Designing an antibody against a 4Fe-4S ferredoxin

A patch of helices and neighboring loops on a 4Fe-4S ferredoxin from Eubacteriales is the surface this antibody Fv covers. All structures and binding effects described here are computed, and none is measured.

Target sequence: MLLLRGTTLTARRKAGGKSTVYVAAKVTKEKCSGCKLCIFTCPDPNVIKFVKANKKVEVDETRCKGCGLCAAVCPKGALAVSSL

Starting design: VH: QVQLQESGPGLVKPSETLSLTCTVSGGSIGSAGFAWGWIRQPPGKGLEWIGSIDSSGTTYYNPSLKSRVTISVDTSKNQFSLKMNSMTAADTAVYYCARLLRVRLGRPEYKEVAFVLYWGQGTLVTVSS VL: QSALTQPPSVSGAPGQRVAISCTGSSAHIGPHGYAHWYQQLPRTAPKLLIYGNDDHFSGVPDRFSGSQSGTSASLVITGLQPEDEADYFCQSYESSLNVVVFGTGTKVTVL

The two are predicted to dock like this:
């Protein structure tokens, strides 16, 4: 289970000098068109929500597992999962 | 951006087999949640779905074409292909490769849907002696 | 024969409203089925416009809207513009048969 912090999971370096870990999906709101495709492709219905006030999506980083499906479907590159 | 490009012959003789390849760039063909398909459009006519293949390798075909269609994937080349046997003049069409998204929509009962997220530019295939 | 029927053509002047119907059985449109809509500009590939009856794909202008009632779905274009002259196709997915079905297509002419 990935550890979530704030609006973005920070990738964690594993003990023992091994490689990168994961981060939660991060939304660049300026790029988001509000098409909602990421919501419907996410395996967990409680991770990504549509916010009516600005017509953008938000990620619950405490629930996101970093699978990257939302990034793969986003036509604007507004969602990303990166490693540190 | 995911891009799809059809390649293959533009002319096929009657009774011969059509073979088309779609090269996918900007994304992996193996990603879950997507399917990869072929759709055709006779000149001046409507769209006809030919078939699709999902990330598990399961194929789905239009029942009217199923007996003569095979769709396959080459993950090492990030490509998928169409073979259609026994071509006739009625098969003259623009052939599109496509990336389909499969998701569940709705309330109160979620239903599986599939729709085309991205299309290739299309390639005309003429069946003529 | 397509299970989804559309009018062959509709027309309107710039600034006007046009509506395109897509009619099928309840397996395709209705409580258990969804319509998706594509725009095909002349000599180009189709592009996704609306999915799930009424959700916009990225970059689709607000003057396009979709709806569903009974076994019919509708695409409406308000404020019709010359660049909207195109063919429009609805599409459904019959999940019990794993079949993608396109509507018969509608040509929109801007007068």
């Amino acid at each position: 289970m990935l550890l979530l912090r704030g609006t973005t999971l920070t990738a964690r370096r594993k003990a023992g000098g091994k490689s990168t870990v994961y981060v939660a999906a991060k939304v660049t709101k300026e790029k988001c068109s509000g098409c909602k495709l990421c919501i419907f492709t996410c395996p967990d219905p409680n991770v990504i929500k549509f916010v009516k006030a600005n017509k953008k999506v938000e990620v619950d980083e405490t629930r996101c597992k970093g699978c990257g499906l939302c990034a793969a479907v986003c036509p604007k590159g507004a969602l990303a999962v990166s490693s540190l | 951006q995911v891009q799809l490009q059809e390649s293959g012959p533009g002319l096929v003789k009657p009774s011969e087999t059509l073979s088309l390849t779609c090269t996918v760039s900007g994304g992996s063909i193996g990603s879950a949640g997507f399917a990869w398909g072929w759709i055709r459009q006779p000149p001046g006519k409507g769209l006809e779905w030919i078939g699709s293949i999902d990330s598990s390798g399961t194929t789905y075909y239009n029942p009217s074409l199923k007996s003569r269609v095979t769709i396959s994937v080459d993950t090492s080349k990030n490509q998928f292909s169409l073979k259609m046997n026994s071509m006739t003049a009625a098969d003259t069409a623009v052939y599109y490769c496509a990336r389909l998204l499969r998701v569940r929509l709705g309330r109160p009962e979620y239903k599986e849907v599939a729709f085309v997220l991205y299309w290739g530019q299309g390639t005309l295939v003429t069946v003529s002696s | 024969q397509s299970a989804l029927t559309q009018p062959p053509s509709v027309s309107g002047a710039p600034g006007q409203r046009v509506a395109i119907s897509c009619t099928g059985s309840s397996a395709h449109i209705g409580p258990h089925g969804y319509a998706h809509w594509y725009q095909q500009l002349p000599r180009t590939a189709p592009k996704l416009l609306i999915y799930g009856n009424d959700d916009h794909f990225s970059g689709v202008p607000d003057r396009f809207s979709g709806s569903q009632s009974g076994t019919s779905a509708s695409l409406v274009i308000t404020g019709l513009q010359p660049e909207d002259e195109a063919d429009y196709f609805c599409q459904s997915y019959e999940s019990s048969l794993n079949v993608v079905v396109f509507g018969t297509g509608t040509k929109v002419t801007v007068l």

Numbering runs sequentially along each chain, without an antibody scheme. Each candidate is compared with the working design, the best so far. Binder residues are marked heavy-chain or light-chain, and the residues they touch belong to the target.

1. What happens with heavy-chain A32P plus light-chain Y51F, F57D and S58G? Heavy-chain Ala32 grazes Leu69. Light-chain Tyr51, a framework residue, hydrogen-bonds to the Cys35 backbone and lies against Leu37 and Phe40. In CDR-L2, Phe57 contacts Leu37 and Pro75, while Ser58 hydrogen-bonds to Ser33 and touches Pro75. Computed binding goes down sharply. No reliable pose emerges, perhaps because two hydroxyls and a contacting ring vanish together.

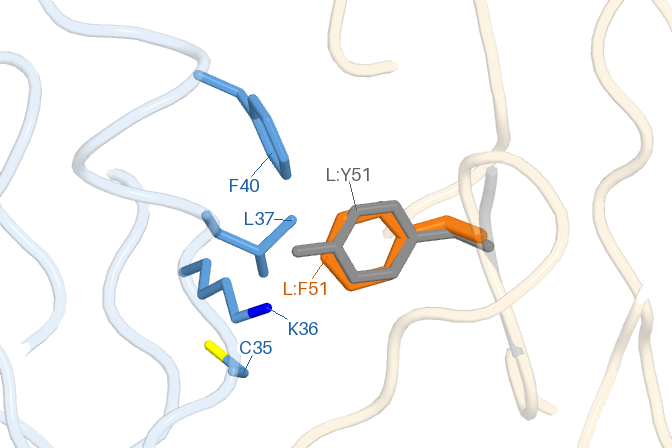
Light-chain Y51F is shown near Cys35, Lys36, Leu37 and Phe40, with the old side chain gray, the new one orange and target residues blue. Only one of the repeated predictions is pictured each time, with dashes for its possible hydrogen bonds; the text counts only contacts that most of the models share.

2. How does heavy-chain L105F fare with light-chain S58K? Leu105, in CDR-H3, rests on Phe40, and Ser58 bonds to Ser33. This is a much poorer predicted binder. Its placement is uncertain, though either larger side chain could crowd the interface.

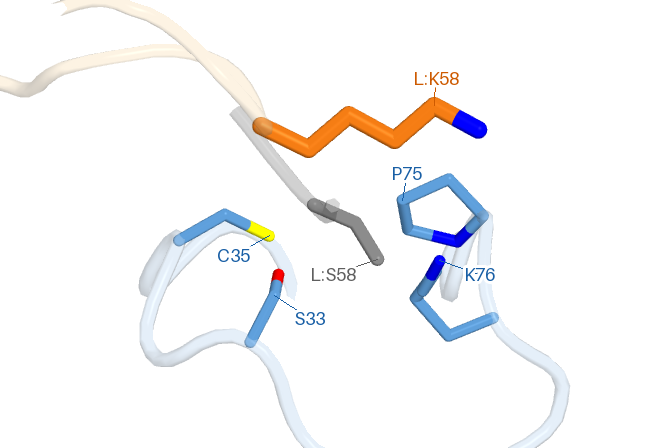
Light-chain S58K appears with Ser33, Cys35, Pro75 and Lys76.

3. What comes of heavy-chain A32R and V103L with light-chain D55L and F57Y? Ala32 skims Leu69, Val103 contacts Phe40 and Thr41, Asp55 forms a salt bridge with Lys36, and Phe57 spans Leu37 and Pro75. The calculation favors this candidate, which becomes the working design. Arg32 settles against Leu69, Leu55 trades the salt bridge for Phe40, and Leu103 and Tyr57 keep their predecessors' partners. Extra nonpolar contact may outweigh an exposed charge pair, but no single mutation can be credited.

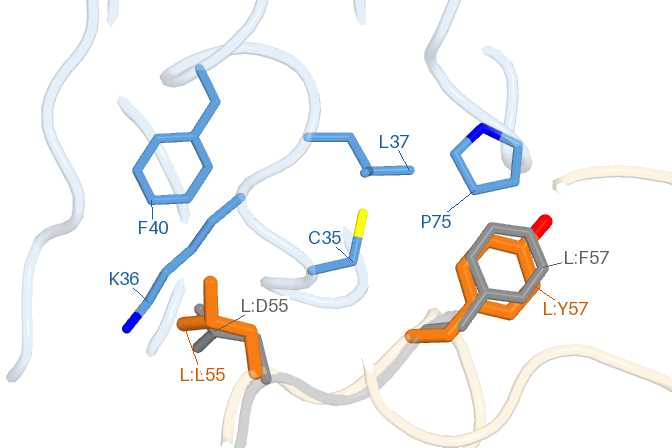
Light-chain F57Y and D55L are drawn beside Cys35, Lys36, Leu37, Phe40 and Pro75.

4. What do heavy-chain R32A, T58S and P108G do alongside light-chain Y57M? Arg32 leans on Leu69 and Tyr57 on Leu37 and Pro75, while Thr58 and Pro108 have no steady partner. The predicted loss is large. Ala32 hardly reaches Leu69, Met57 keeps only Leu37, and the other two still make no lasting contact. Thinner packing at two sites is a plausible cause.

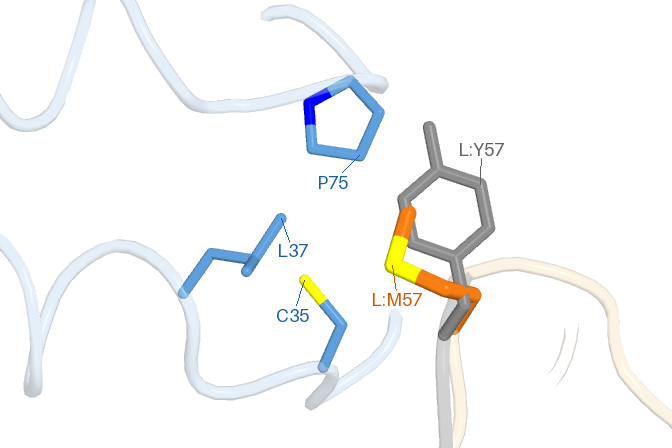
Light-chain Y57M is shown with Cys35, Leu37 and Pro75.

5. Where do heavy-chain R99K and Y118W with light-chain Y51L and S58N lead? Arg99 brushes Ala72 and Tyr118 brushes Pro75. Tyr51 bonds to the Cys35 and Leu37 backbone in the working design, and Ser58 to Ser33. The set is strongly disfavored by the calculation. No dependable pose results, although leucine's inability to replace the tyrosine's hydrogen bonds may contribute.

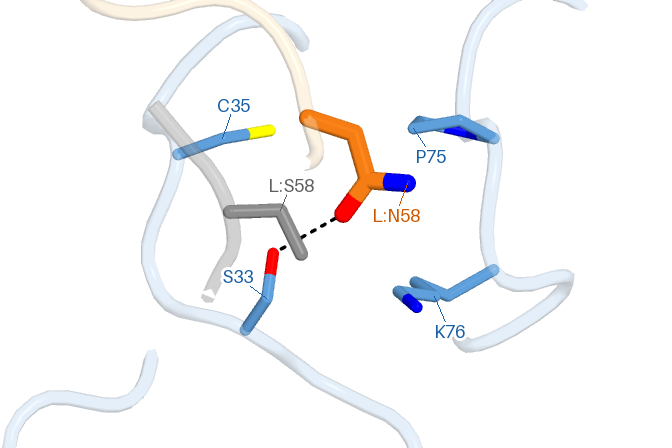
Light-chain S58N sits among Ser33, Cys35, Pro75 and Lys76.

6. What is the effect of heavy-chain R107K and F115Y, both in CDR-H3? Arg107 has no steady contact, and Phe115 presses on Leu37. Computed binding falls steeply. The pose is unresolved, but the added hydroxyl may be poorly accommodated beside nonpolar Leu37.

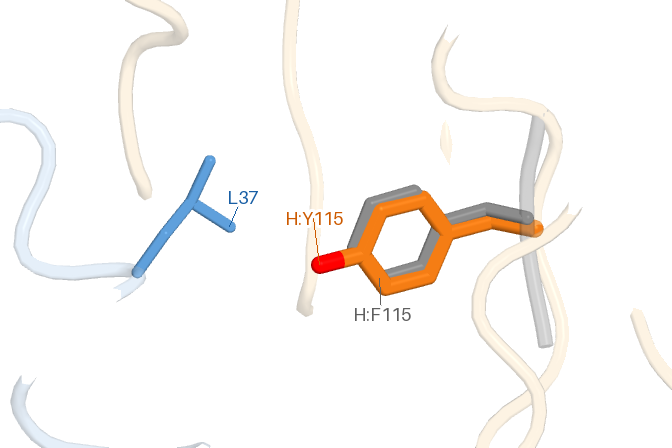
Heavy-chain F115Y, overlaid on the earlier pose, is shown with Leu37.

7. How do heavy-chain L101I, L103Y and R104Y combine with light-chain Y51H? Leu101 contacts Val73, Leu103 contacts Phe40 and Thr41, Arg104 grazes Phe40, and Tyr51 both bonds and packs around Leu37. The result is computed to be very unfavorable. Ile101 adds Thr41, Tyr103 loses it, and Tyr104 still only grazes Phe40. His51 keeps the Cys35 bond and Leu37 packing but loses Phe40 and the Leu37 bond, so its smaller ring may be an incomplete substitute.

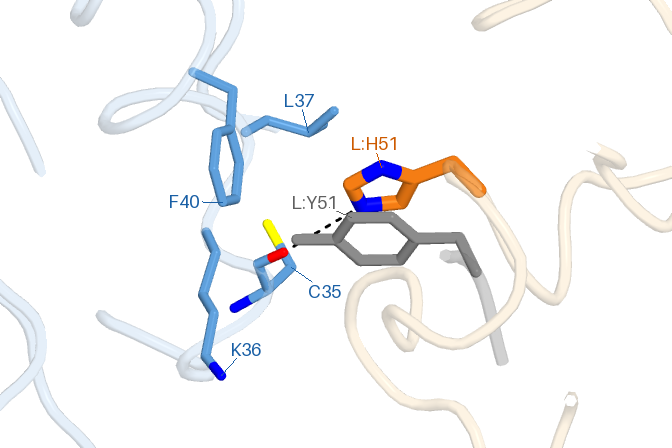
Light-chain Y51H appears beside Cys35, Lys36, Leu37 and Phe40.

8. What follows from heavy-chain Y118L and light-chain Y51W? Tyr118 lightly touches Pro75, while Tyr51 bonds to the target backbone and covers Leu37 and Phe40. A large predicted loss follows. Trp51 retains the packing without the hydrogen bonds, Leu118 has no steady contact, and heavy-chain Leu101 picks up Thr41. The missing bonds may matter most.

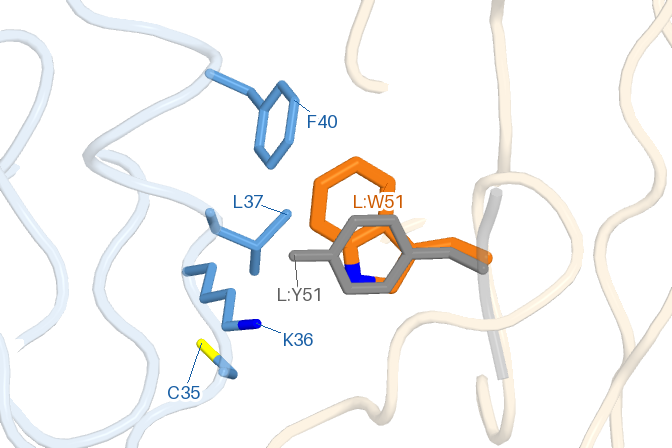
Light-chain Y51W is drawn with Cys35, Lys36, Leu37 and Phe40.

9. And heavy-chain Y118K with light-chain Y51F? These replace the same two tyrosines, one skimming Pro75 and one bonded to the backbone. The candidate is a far poorer predicted binder. Phe51 still covers Leu37 and Phe40 but lacks the bonding hydroxyl. That suggests packing alone is insufficient here, although Lys118 also gives up the light Pro75 contact.

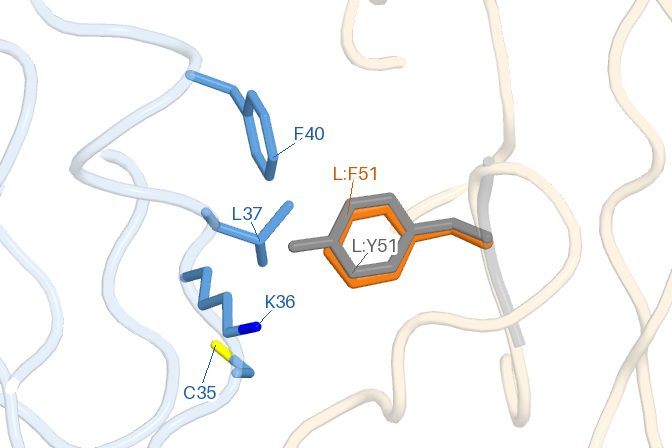
Light-chain Y51F is shown against Cys35, Lys36, Leu37 and Phe40.

10. What happens when heavy-chain F115T accompanies light-chain Y57W? Both original rings contact Leu37, and Tyr57 also reaches Pro75. Computed binding goes down. Trp57 keeps both partners, but Thr115 has none and the pose shifts. Heavy-chain Leu101 moves from Val73 to Thr41, Leu103 trades Phe40 for Leu69, and Leu105 gains Thr41. Threonine may be too short to brace against Leu37.

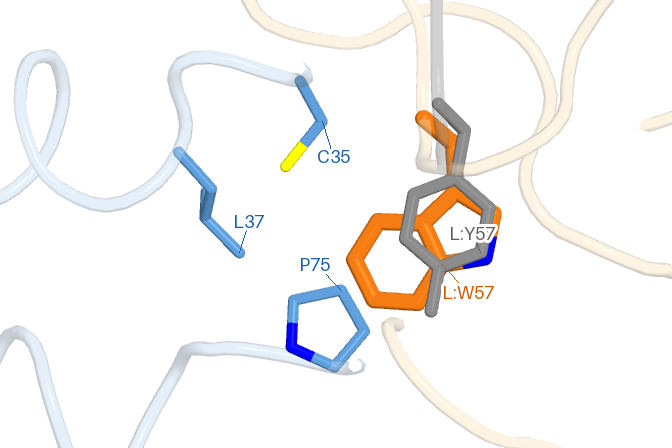
Light-chain Y57W appears with Cys35, Leu37 and Pro75.

11. How do heavy-chain L103V, R104K and G106I fare with light-chain Y57M? Leu103 lies on Phe40 and Thr41, Arg104 skims Phe40, Gly106 has no steady partner, and Tyr57 spans Leu37 and Pro75. The calculation disfavors them heavily. Without a trustworthy pose the cause is unclear, but losing the ring or restricting CDR-H3 at its glycine could contribute.

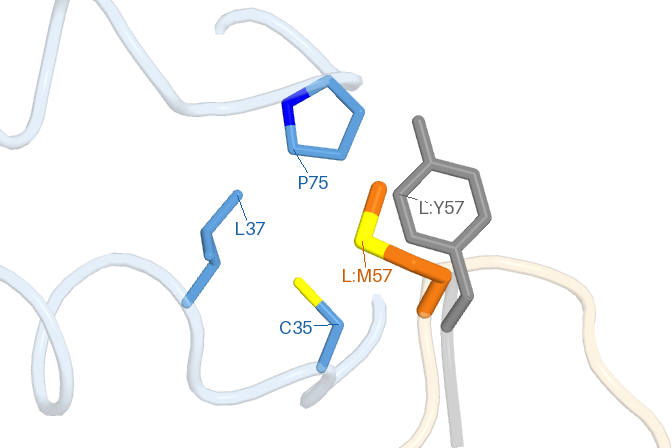
Light-chain Y57M is drawn near Cys35, Leu37 and Pro75.

12. What about heavy-chain L105F with light-chain Y57L? Leu105 touches Phe40, and Tyr57 touches Leu37 and Pro75. Predicted binding drops a long way. No clear pose forms, as in the earlier L105F candidate, suggesting that shape matters as well as hydrophobicity, though neither mutation is tested alone.

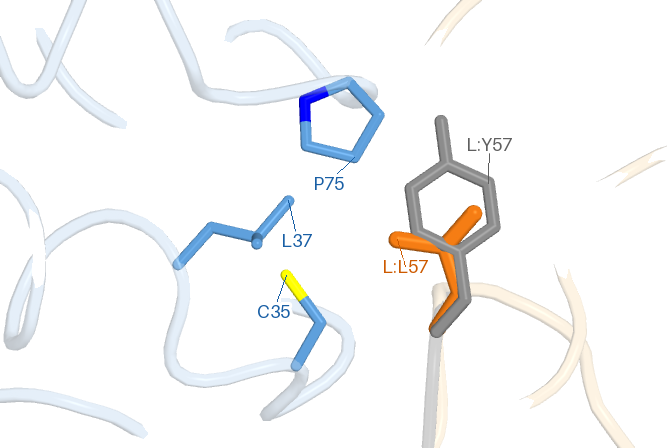
Light-chain Y57L, overlaid on the earlier pose, is shown with Cys35, Leu37 and Pro75.

13. What do heavy-chain G33V and S56R bring? Neither Gly33 in CDR-H1 nor Ser56 in CDR-H2 steadily touches the target. They bring a predicted gain, and both enter the working design. Val33 now meets Leu69, while Arg56 finds no lasting partner. The new hydrophobic contact is a likely reason, although the pair is not separated.

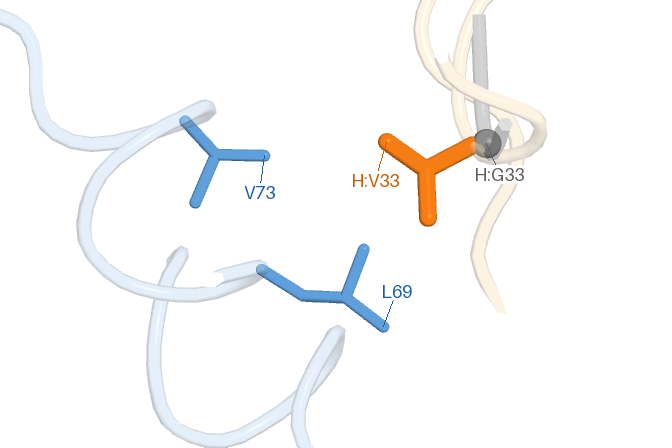
Heavy-chain G33V appears beside Leu69 and Val73.

14. How does heavy-chain L103F do with light-chain Y51E? Leu103 contacts Phe40 and Thr41, and Tyr51 bonds to the backbone while covering Leu37 and Phe40. This is computed to be highly unfavorable. The pose is undetermined, but glutamate would put a charge against nonpolar side chains, and phenylalanine may be too bulky.

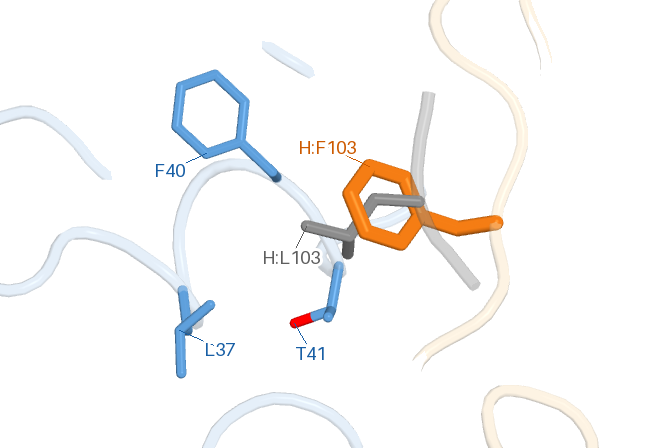
Heavy-chain L103F, overlaid on the earlier pose, is drawn with Leu37, Phe40 and Thr41.

15. What results from heavy-chain S55H and L117D? Ser55 in CDR-H2 has no steady contact, and Leu117 in CDR-H3 grazes Leu37 and Val73. Computed binding goes up, and this becomes the working design. Neither new residue steadily touches the target, but heavy-chain Leu101 gains Leu37. The loop may settle differently, though the contacts do not fully explain the gain.

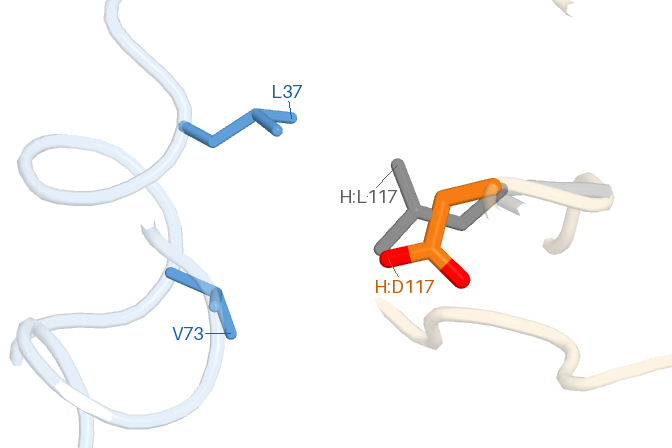
Heavy-chain L117D is shown with Leu37 and Val73.

16. Where does heavy-chain R99I lead with light-chain Y51V, L55I and S58G? Arg99 brushes Ala72 and Val73, Leu55 contacts Phe40, and Tyr51 and Ser58 bond to Cys35 and Ser33 respectively. The candidate is a poorer predicted binder. In a different pose, Ile55 contacts Cys35, Leu37 and Phe40, but Val51 only grazes Leu37, Gly58 skims Pro75 and Lys76, and Ile99 has no steady partner. The extra packing seemingly cannot replace two hydrogen bonds.

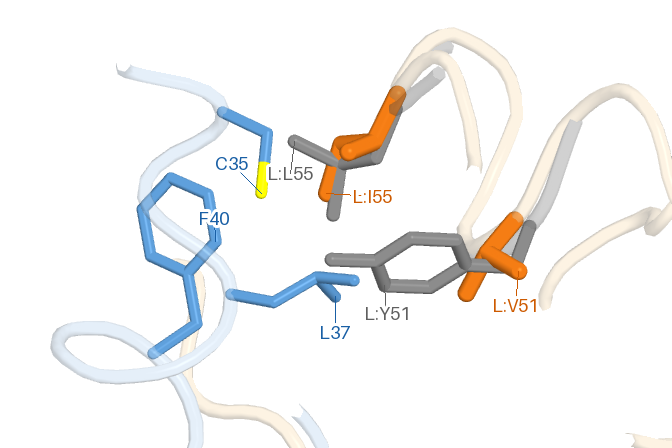
Light-chain Y51V and L55I appear with Cys35, Leu37 and Phe40, the old binder overlaid on the new pose.

17. What comes of heavy-chain R32S and light-chain Y51N? Arg32 now just brushes Pro43 and Leu69, while Tyr51 holds the Cys35 backbone and covers Leu37 and Phe40. The predicted loss is severe. No credible pose emerges, perhaps because asparagine lacks tyrosine's reach and broad ring.

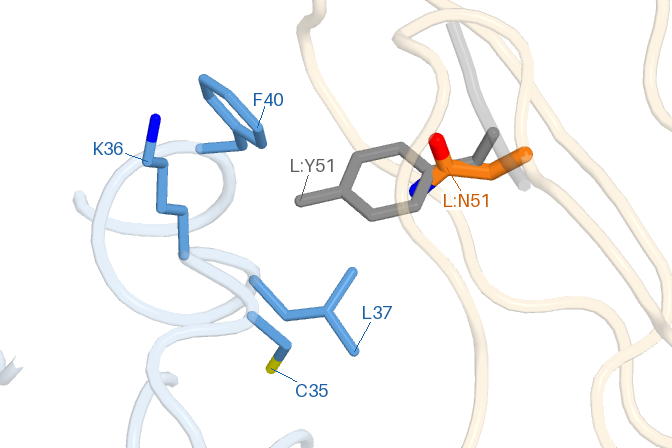
Light-chain Y51N is drawn beside Cys35, Lys36, Leu37 and Phe40.

The best design overall is candidate 15, a far better predicted binder than the start, with a confidently modelled interface. It carries heavy-chain A32R, G33V, S55H, S56R, V103L and L117D, and light-chain D55L and F57Y.

Final design: VH: QVQLQESGPGLVKPSETLSLTCTVSGGSIGSRVFAWGWIRQPPGKGLEWIGSIDHRGTTYYNPSLKSRVTISVDTSKNQFSLKMNSMTAADTAVYYCARLLRLRLGRPEYKEVAFVDYWGQGTLVTVSS VL: QSALTQPPSVSGAPGQRVAISCTGSSAHIGPHGYAHWYQQLPRTAPKLLIYGNDLHYSGVPDRFSGSQSGTSASLVITGLQPEDEADYFCQSYESSLNVVVFGTGTKVTVL

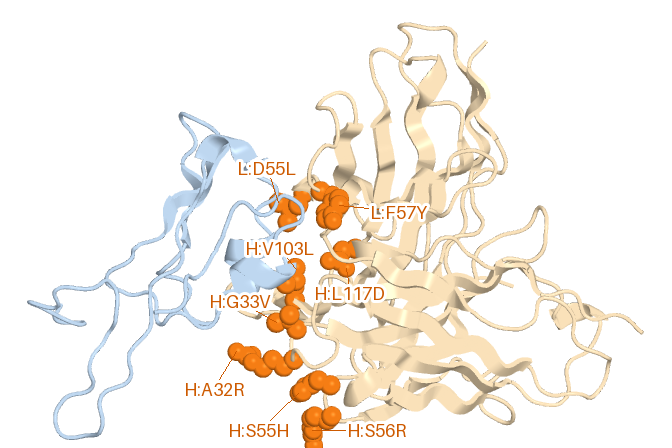
The whole final complex shows the target in pale blue, the binder in pale orange and side chains that differ from the start as orange spheres.

For this target, the predictions favor hydrophobic coverage of Leu37, Phe40 and Thr41. On the heavy chain, that means leucines at 101, 103 and 105 and phenylalanine at 115, with Leu101 also reaching Val73, Phe34 covering Ala72 and Val73, and Val33 meeting Leu69.

On the light chain, they favor Tyr51, which combines ring packing with a bond to the Cys35 backbone, Leu55 against Phe40, Tyr57 across Leu37 and Pro75, and small, polar Ser58 bonding to Ser33. The salt bridge to Lys36 appears dispensable.

The calculations argue against replacing light-chain Tyr51 or Ser58, removing the ring at light-chain 57, putting aromatics at heavy-chain 103 or 105, or making heavy-chain 115 more polar. Because every candidate combines mutations, each of these preferences remains an inference.